Nanobody mutations against a bacterial acetamidase

Target, acetamidase: MQARSDAKGYFVHTALGPDLMTNAKNAVRGVIDWLVREKDLSREDAYVLCSLAVDLKISQIVDAPNWGVSAYLALSVFTK

Starting nanobody, numbered sequentially along the chain: EVQLVESGGGLVQAGGSLRLSCVASGIGSLSGVMAWYRQPPGNERDWVATILNEKTEYADSVKGRFTVSRDNAKNTLYLQMNSLEPEDTATYYCWDFVRKIWGQGTLVTVSS

Structure prediction before any mutation:
């Protein structure tokens, strides 16, 4: 599992594994966990923010079973 | 510094409509992510709707009946409530995700 804050304005969390739907869910869960931990949001608020603001990308497609899904959250949602 | 003030609440008959306003005062503007919550009498505060720029999400119980919107020039967040039901009776609060501040609330009472 990889998680990182992108210096170019995104927080990105990537999930790898054999099931694409599971990877998508885990990628978003990683962003939710980060929002709760680092931005002091309730899990409900973090979930709603992700539904509005997270972009999912298939970031690695290799021979099964190693697929990657990355969840992107723009850090600009917290400026202003 | 920044305060949120809700208005527009009142008594309305079931099936009716109300528009709530939440105005940011002081120095600054509404945050990019704003929400409405409500607290029914004797119950916990429940999420109603969230807006990020033009994108919106709604609780299932209000979807299709309520619309959240914003006017950045007036530093105002709106909640248009249509087809009101007695279960919508609550104090409605606006919530600023970034500043972590609540408004003081506006009471909506829906009579049958």
């Amino acid at each position: 599992m990889q998680a990182r804050s992108d210096a170019k304005g995104y927080f990105v969390h990537t999930a790898l594994g054999p099931d694409l739907m599971t990877n998508a869910k885990n990628a978003v869960r990683g962003v939710i966990d980060w929002l709760v931990r680092e931005k002091d949001l309730s899990r409900e608020d973090a979930y709603v923010l992700c539904s509005l603001a997270v972009d999912l990308k298939i970031s690695q497609i290799v021979d099964a079973p190693n697929w990657g899904v990355s969840a992107y959250l723009a850090l600009s949602v917290f400026t202003k | 510094e920044v305060q949120l003030v809700e208005s527009g609440g009142g008594l309305v008959q079931a099936g009716g409509s109300l528009r709530l306003s939440c105005v940011a005062s002081g120095i600054g503007s509404l945050s990019g992510v704003m929400a409405w919550y409500r607290q029914p009498p004797g119950n916990e505060r429940d999420w109603v709707a969230t807006i990020l720029n033009e994108k919106t999400e709604y609780a299932d119980s209000v979807k299709g009946r309520f619309t959240v919107s914003r006017d950045n020039a007036k530093n105002t967040l709106y909640l248009q409530m249509n087809s009101l039901e007695p279960e919508d009776t609550a104090t409605y609060y606006c919530w600023d995700f970034v500043r972590k501040i609540w408004g003081q609330g506006t009471l909506v009472t829906v009579s049958s």

All structures and outcomes described here were predicted by computation and assessed at the interface, rather than measured.

Round 1. Lys55Pro and Thr56Ala, in CDR2, sharply lowered computed binding. Lys55 had rested against target Leu52 and hydrogen-bonded to its backbone, while Thr56 only grazed that residue. The variant had no reliable placement on the target. Proline cannot donate a hydrogen bond and restricts the backbone, a possible cause, although the mutations were not tested separately.

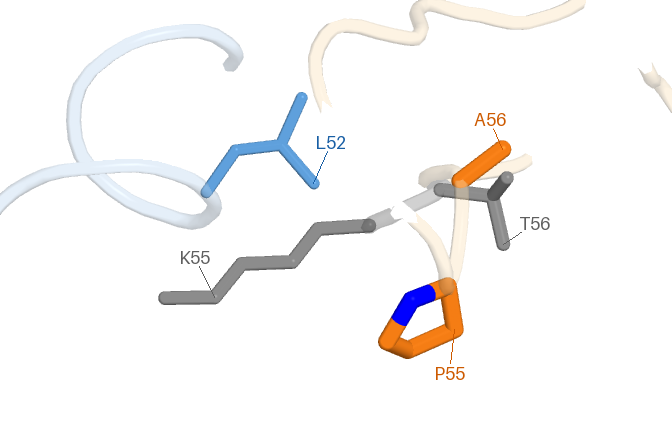
Lys55Pro and Thr56Ala near target Leu52, overlaid on the earlier pose, with old side chains gray, new ones orange and target residues blue. These views use one predicted model apiece and draw its polar contacts as dashes; the discussion ignores those that don't recur across predictions.

Round 2. Leu30Phe in CDR1 and Trp95Phe in CDR3 were expected to reduce affinity greatly, and left the binding mode uncertain. Leu30 had only brushed target Lys80, but Trp95 had hydrogen-bonded to target Asp45. Phenylalanine lacks the indole NH, so the pair may have deprived that carboxylate of a partner.

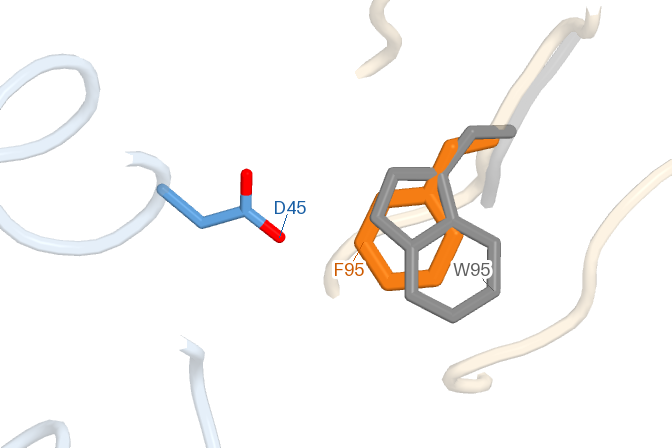
Trp95Phe beside target Asp45.

Round 3. With Phe97Arg, in CDR3, computed binding fell steeply. Phe97 had lain against target Leu41 and Asp45, and no dependable complex was predicted with arginine. A positive charge might seem suited to Asp45, but the result suggested that this spot preferred nonpolar packing.

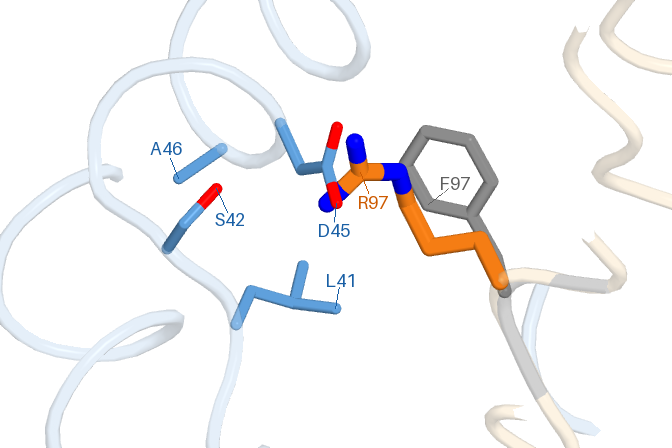
Phe97Arg overlaid on the earlier pose, with target Leu41, Ser42, Asp45 and Ala46.

Round 4. Thr50Asn and Leu52Thr, both in CDR2, brought a large drop in computed binding. Thr50 had contacted target Val48 and Leu52, and the nanobody's own Leu52 had covered target Leu52, Ala53 and Val77. The variant's pose was unresolved; more polar side chains were probably a poor match for this hydrophobic, helical surface.

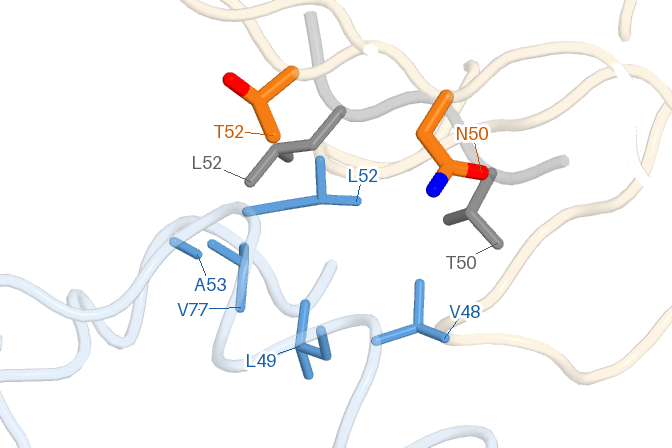
Thr50Asn and Leu52Thr with target Val48, Leu49, Leu52, Ala53 and Val77.

Round 5. Lys100Arg, in CDR3, was expected to reduce affinity severely. Lys100 had hydrogen-bonded to the backbone of target Lys39, whereas the arginine variant could not be placed with confidence. Positive charge alone was apparently insufficient, and the reach or shape of lysine may have mattered.

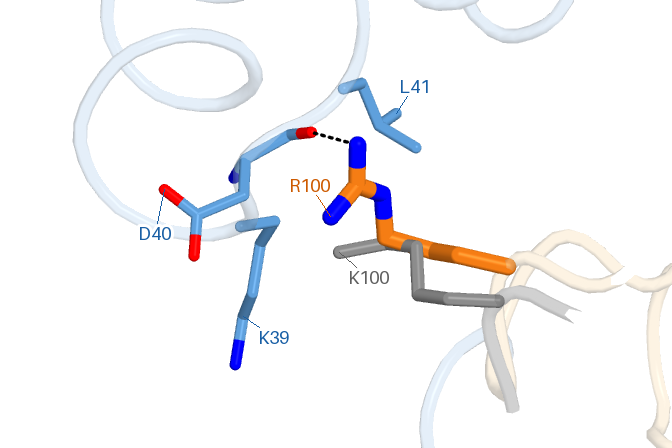
Lys100Arg near target Lys39, Asp40 and Leu41.

Round 6. Val98Asp and Lys100Gln, in CDR3, sent computed binding far down, with no trustworthy pose. Val98 had leaned on target Phe78, and Lys100 had bonded to the target backbone at Lys39. Putting a carboxylate beside an aromatic ring and replacing the lysine could each have been costly.

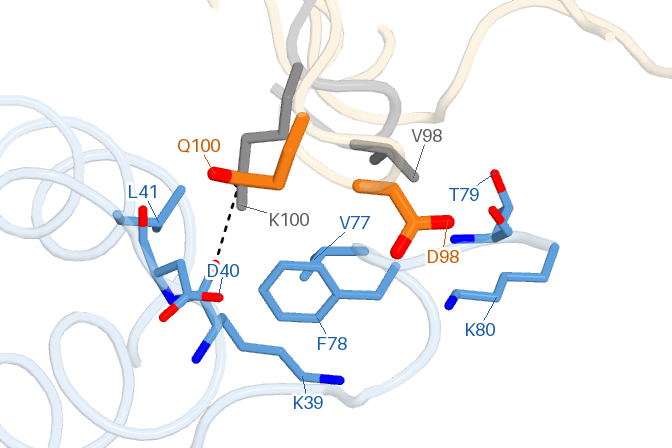
Val98Asp and Lys100Gln with target Lys39 to Leu41 and Val77 to Lys80.

Round 7. Thr56Val, in CDR2, raised computed binding and was carried into the working design. Valine, like the threonine before it, only skimmed target Leu52. Elsewhere, Val98 gained contact with target Lys80, while Lys55 stopped packing against target Leu52. Exchanging a hydroxyl for a methyl may have subtly adjusted the loop, but the local contacts did not explain the gain.

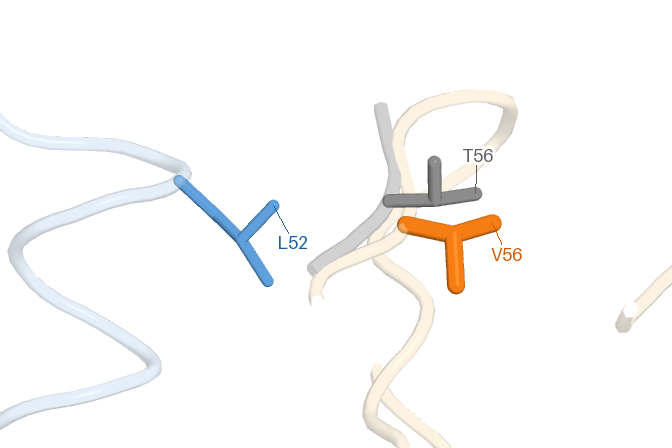
Thr56Val beside target Leu52.

Round 8. After Asn53Phe, in CDR2, computed binding went down heavily. Asn53 had made no consistent contact with the target, and the variant had no credible pose. No lost contact accounted for this; in this sequence, the bulky ring may have disturbed the loop.

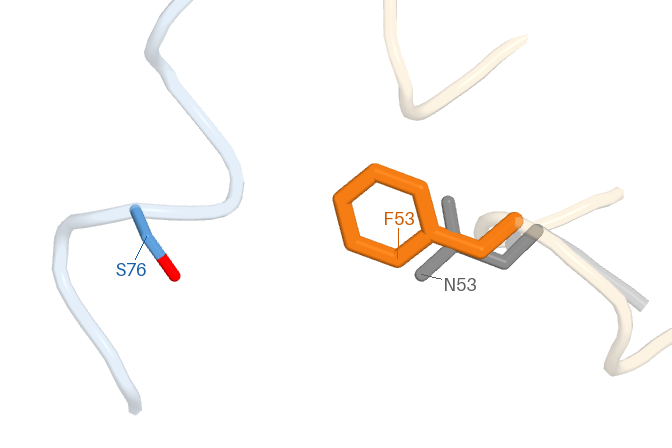
Asn53Phe near target Ser76.

Round 9. Ile51Thr and Leu52Met, in CDR2, were expected to reduce affinity by a wide margin. Ile51 had not engaged the target steadily, while nanobody Leu52 had sat against target Leu52 and Ala53. The variant's placement was uncertain. Threonine may have weakened the loop's internal support, or flexible methionine may have fitted less well than branched leucine.

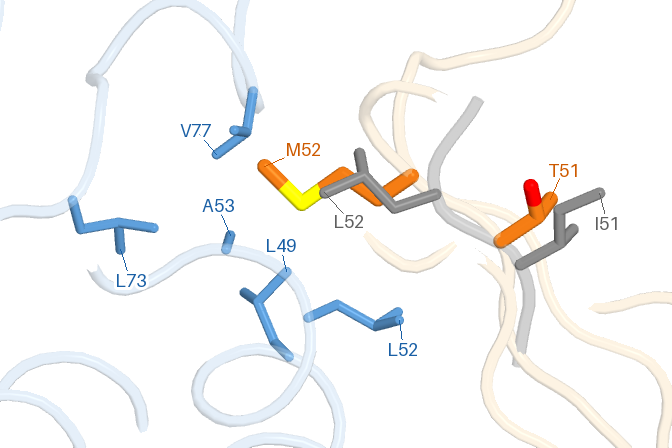
Ile51Thr and Leu52Met with target Leu49, Leu52, Ala53, Leu73 and Val77.

Round 10. Val33Ile in CDR1 and Glu57Gly in CDR2 cut computed binding substantially. Isoleucine kept valine's contact with target Leu49, but glycine barely reached target Leu52, where Glu57 had covered both it and Val48. Phe97 also lost target Leu41, though Lys100 gained packing on target Asp40. Uncovering the helix at position 57 was a plausible, but not isolated, cause.

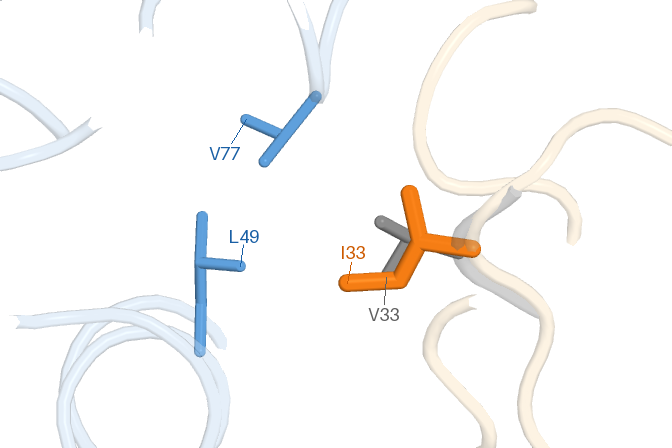
Val33Ile with target Leu49 and Val77.

Round 11. Thr50Tyr and Glu57Gln, in CDR2, produced a major fall in computed binding and no convincing complex. Both original residues had packed against target Val48 and Leu52. Glutamine is close to glutamate in size, so crowding by the much larger tyrosine seemed the likelier explanation.

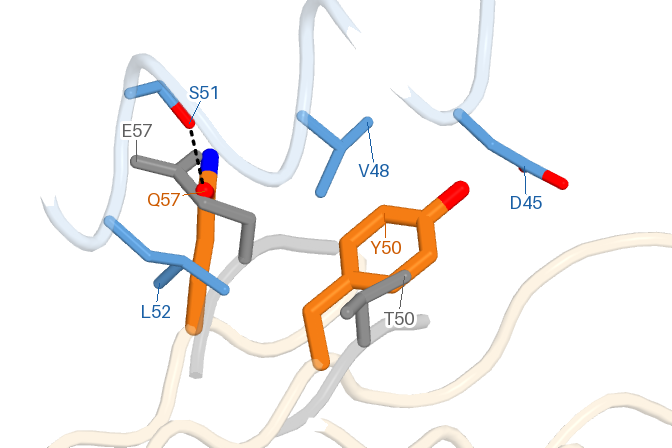
Thr50Tyr and Glu57Gln with target Asp45, Val48, Ser51 and Leu52.

Round 12. Leu52Val, in CDR2, was expected to reduce affinity. Leucine had contacted target Leu52 and Ala53; valine kept the former and met target Leu49 instead of Ala53. Since both side chains are nonpolar, the decline probably reflected how well they filled the site.

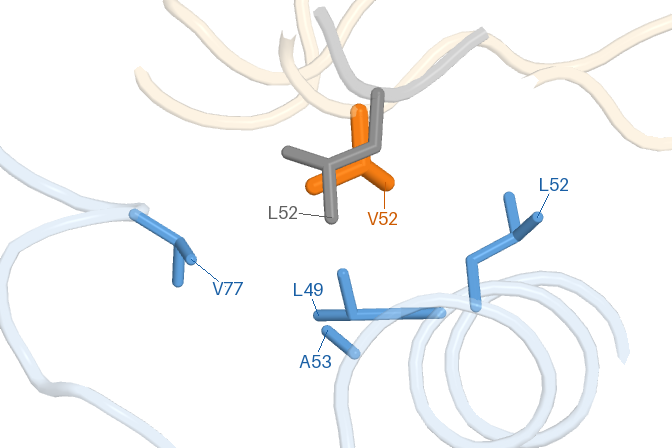
Leu52Val with target Leu49, Leu52, Ala53 and Val77.

Round 13. With Lys100Pro, in CDR3, computed binding dropped sharply. In the working design, Lys100 hydrogen-bonded to the target backbone at both Lys39 and Asp40. Proline could donate neither bond and may have strained the loop; no reliable pose emerged.

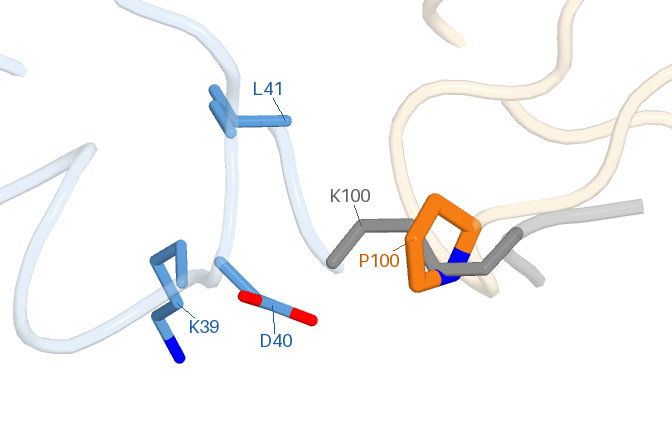
Lys100Pro near target Lys39, Asp40 and Leu41.

Round 14. Lys100Gly was expected to reduce affinity greatly. The lysine's bonds to target Lys39 and Asp40 gave way to an uncertain complex. Flexible glycine had now fared as poorly as rigid proline and charged arginine, suggesting a need for the lysine side chain itself.

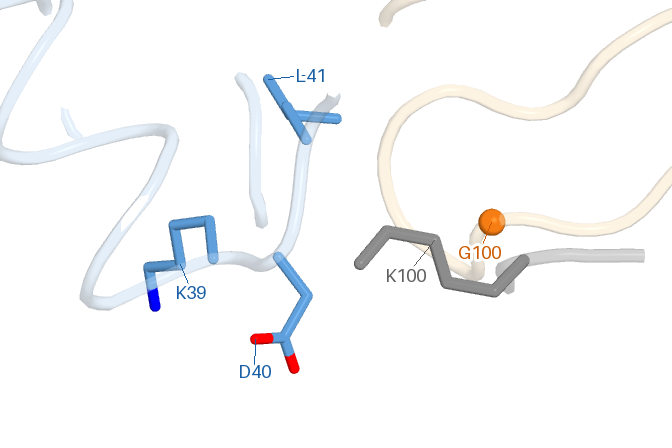
Lys100Gly near target Lys39, Asp40 and Leu41.

Round 15. Glu57Lys in CDR2 and Phe97Leu in CDR3 increased computed binding, and both entered the working design. Lys57 preserved glutamate's packing on target Val48 and Leu52 and added Ser51, perhaps through its longer hydrocarbon stem. Leu97 lost the ring's contact with target Leu41 but stayed against Asp45, remaining nonpolar where arginine had fared badly. The gain could not be assigned to either mutation alone.

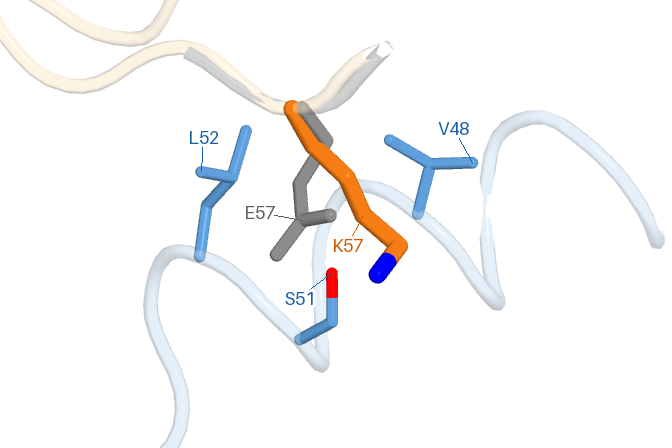
Glu57Lys with target Val48, Ser51 and Leu52.

Round 16. Gly32Ala in CDR1 and Asn53Phe in CDR2 were expected to enhance affinity, and both were kept. Neither original residue had held a steady contact. Ala32 now packed against target Thr79 and formed a backbone-to-backbone hydrogen bond with it, while Phe53 just grazed target Ser76. Val33 lost target Leu49, and Lys100 lost its bond to target Asp40. Alanine, being less flexible than glycine, may have settled CDR1 against the target. Asn53Phe alone had lowered computed binding in round 8, but positions 57 and 97 had also changed since, so Ala32's role remained an inference.

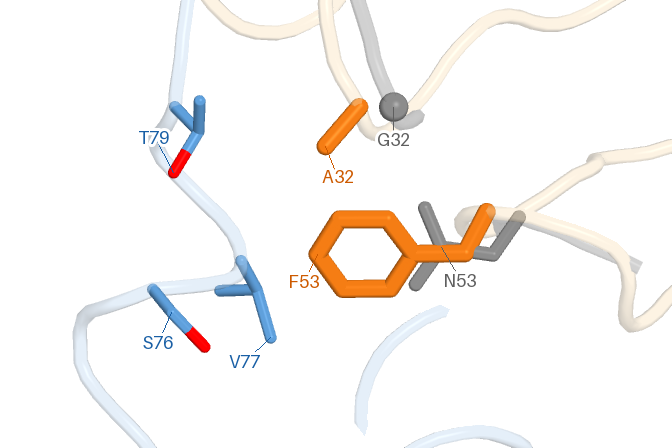
Gly32Ala and Asn53Phe with target Ser76, Val77 and Thr79.

Round 17. With Leu52Tyr in CDR2 and Leu97Val in CDR3, computed binding went down. Tyr52 retained leucine's contacts with target Leu52, Ala53 and Val77. Val97 kept target Asp45 and added Leu41, and Val33 regained target Leu49. However, Ala32 lost both its packing and its bond with target Thr79, and Lys55 lost its bond to the target Leu52 backbone. One or both mutations may have shifted the nanobody, trading hydrogen bonds for less useful packing.

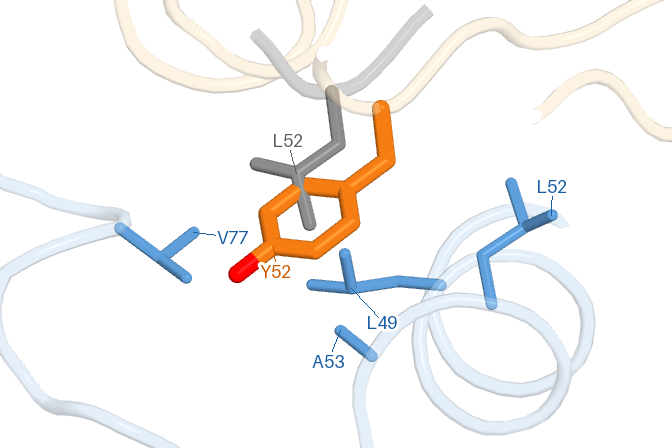
Leu52Tyr with target Leu49, Leu52, Ala53 and Val77.

The working design from round 16 was the best overall, carrying Gly32Ala, Asn53Phe, Thr56Val, Glu57Lys and Phe97Leu. Its interface was confidently predicted, and its computed binding was far above that of the starting nanobody.

Final sequence: EVQLVESGGGLVQAGGSLRLSCVASGIGSLSAVMAWYRQPPGNERDWVATILFEKVKYADSVKGRFTVSRDNAKNTLYLQMNSLEPEDTATYYCWDLVRKIWGQGTLVTVSS

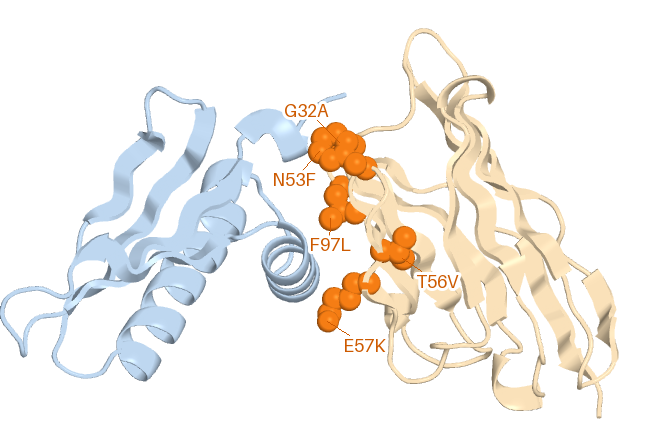
The final complex, with the target pale blue, the nanobody pale orange and side chains that differ from the start as orange spheres.

The predictions favored close-fitting cover for the hydrophobic patch of target Val48, Leu52, Ala53 and Val77. On the nanobody, this meant compact threonine at 50, leucine at 52 and a long side chain such as lysine at 57, with valine at 56 on the margin. Framework Trp47 extended the cover to target Glu44 and Val48. Target Asp45 was met by hydrogen bonds from nanobody Tyr37 and Trp95, with a nonpolar residue at 97 alongside.

Around this center, the predictions favored hydrogen bonds to the target backbone: nanobody Lys55 to Leu52, Lys100 to Lys39 and Ala32 to Thr79. Nanobody Val98 rested on target Phe78 and, with Arg99, on Lys80. The clearest changes to avoid were replacing Lys100, even with arginine, putting arginine at 97 and shortening Leu52 to valine; Phe53 depended on its sequence context. Paired mutations also cautioned, less directly, against proline at 55, tyrosine at 50 or 52, glycine at 57, aspartate at 98, added polarity over the hydrophobic patch and loss of the donor at 95.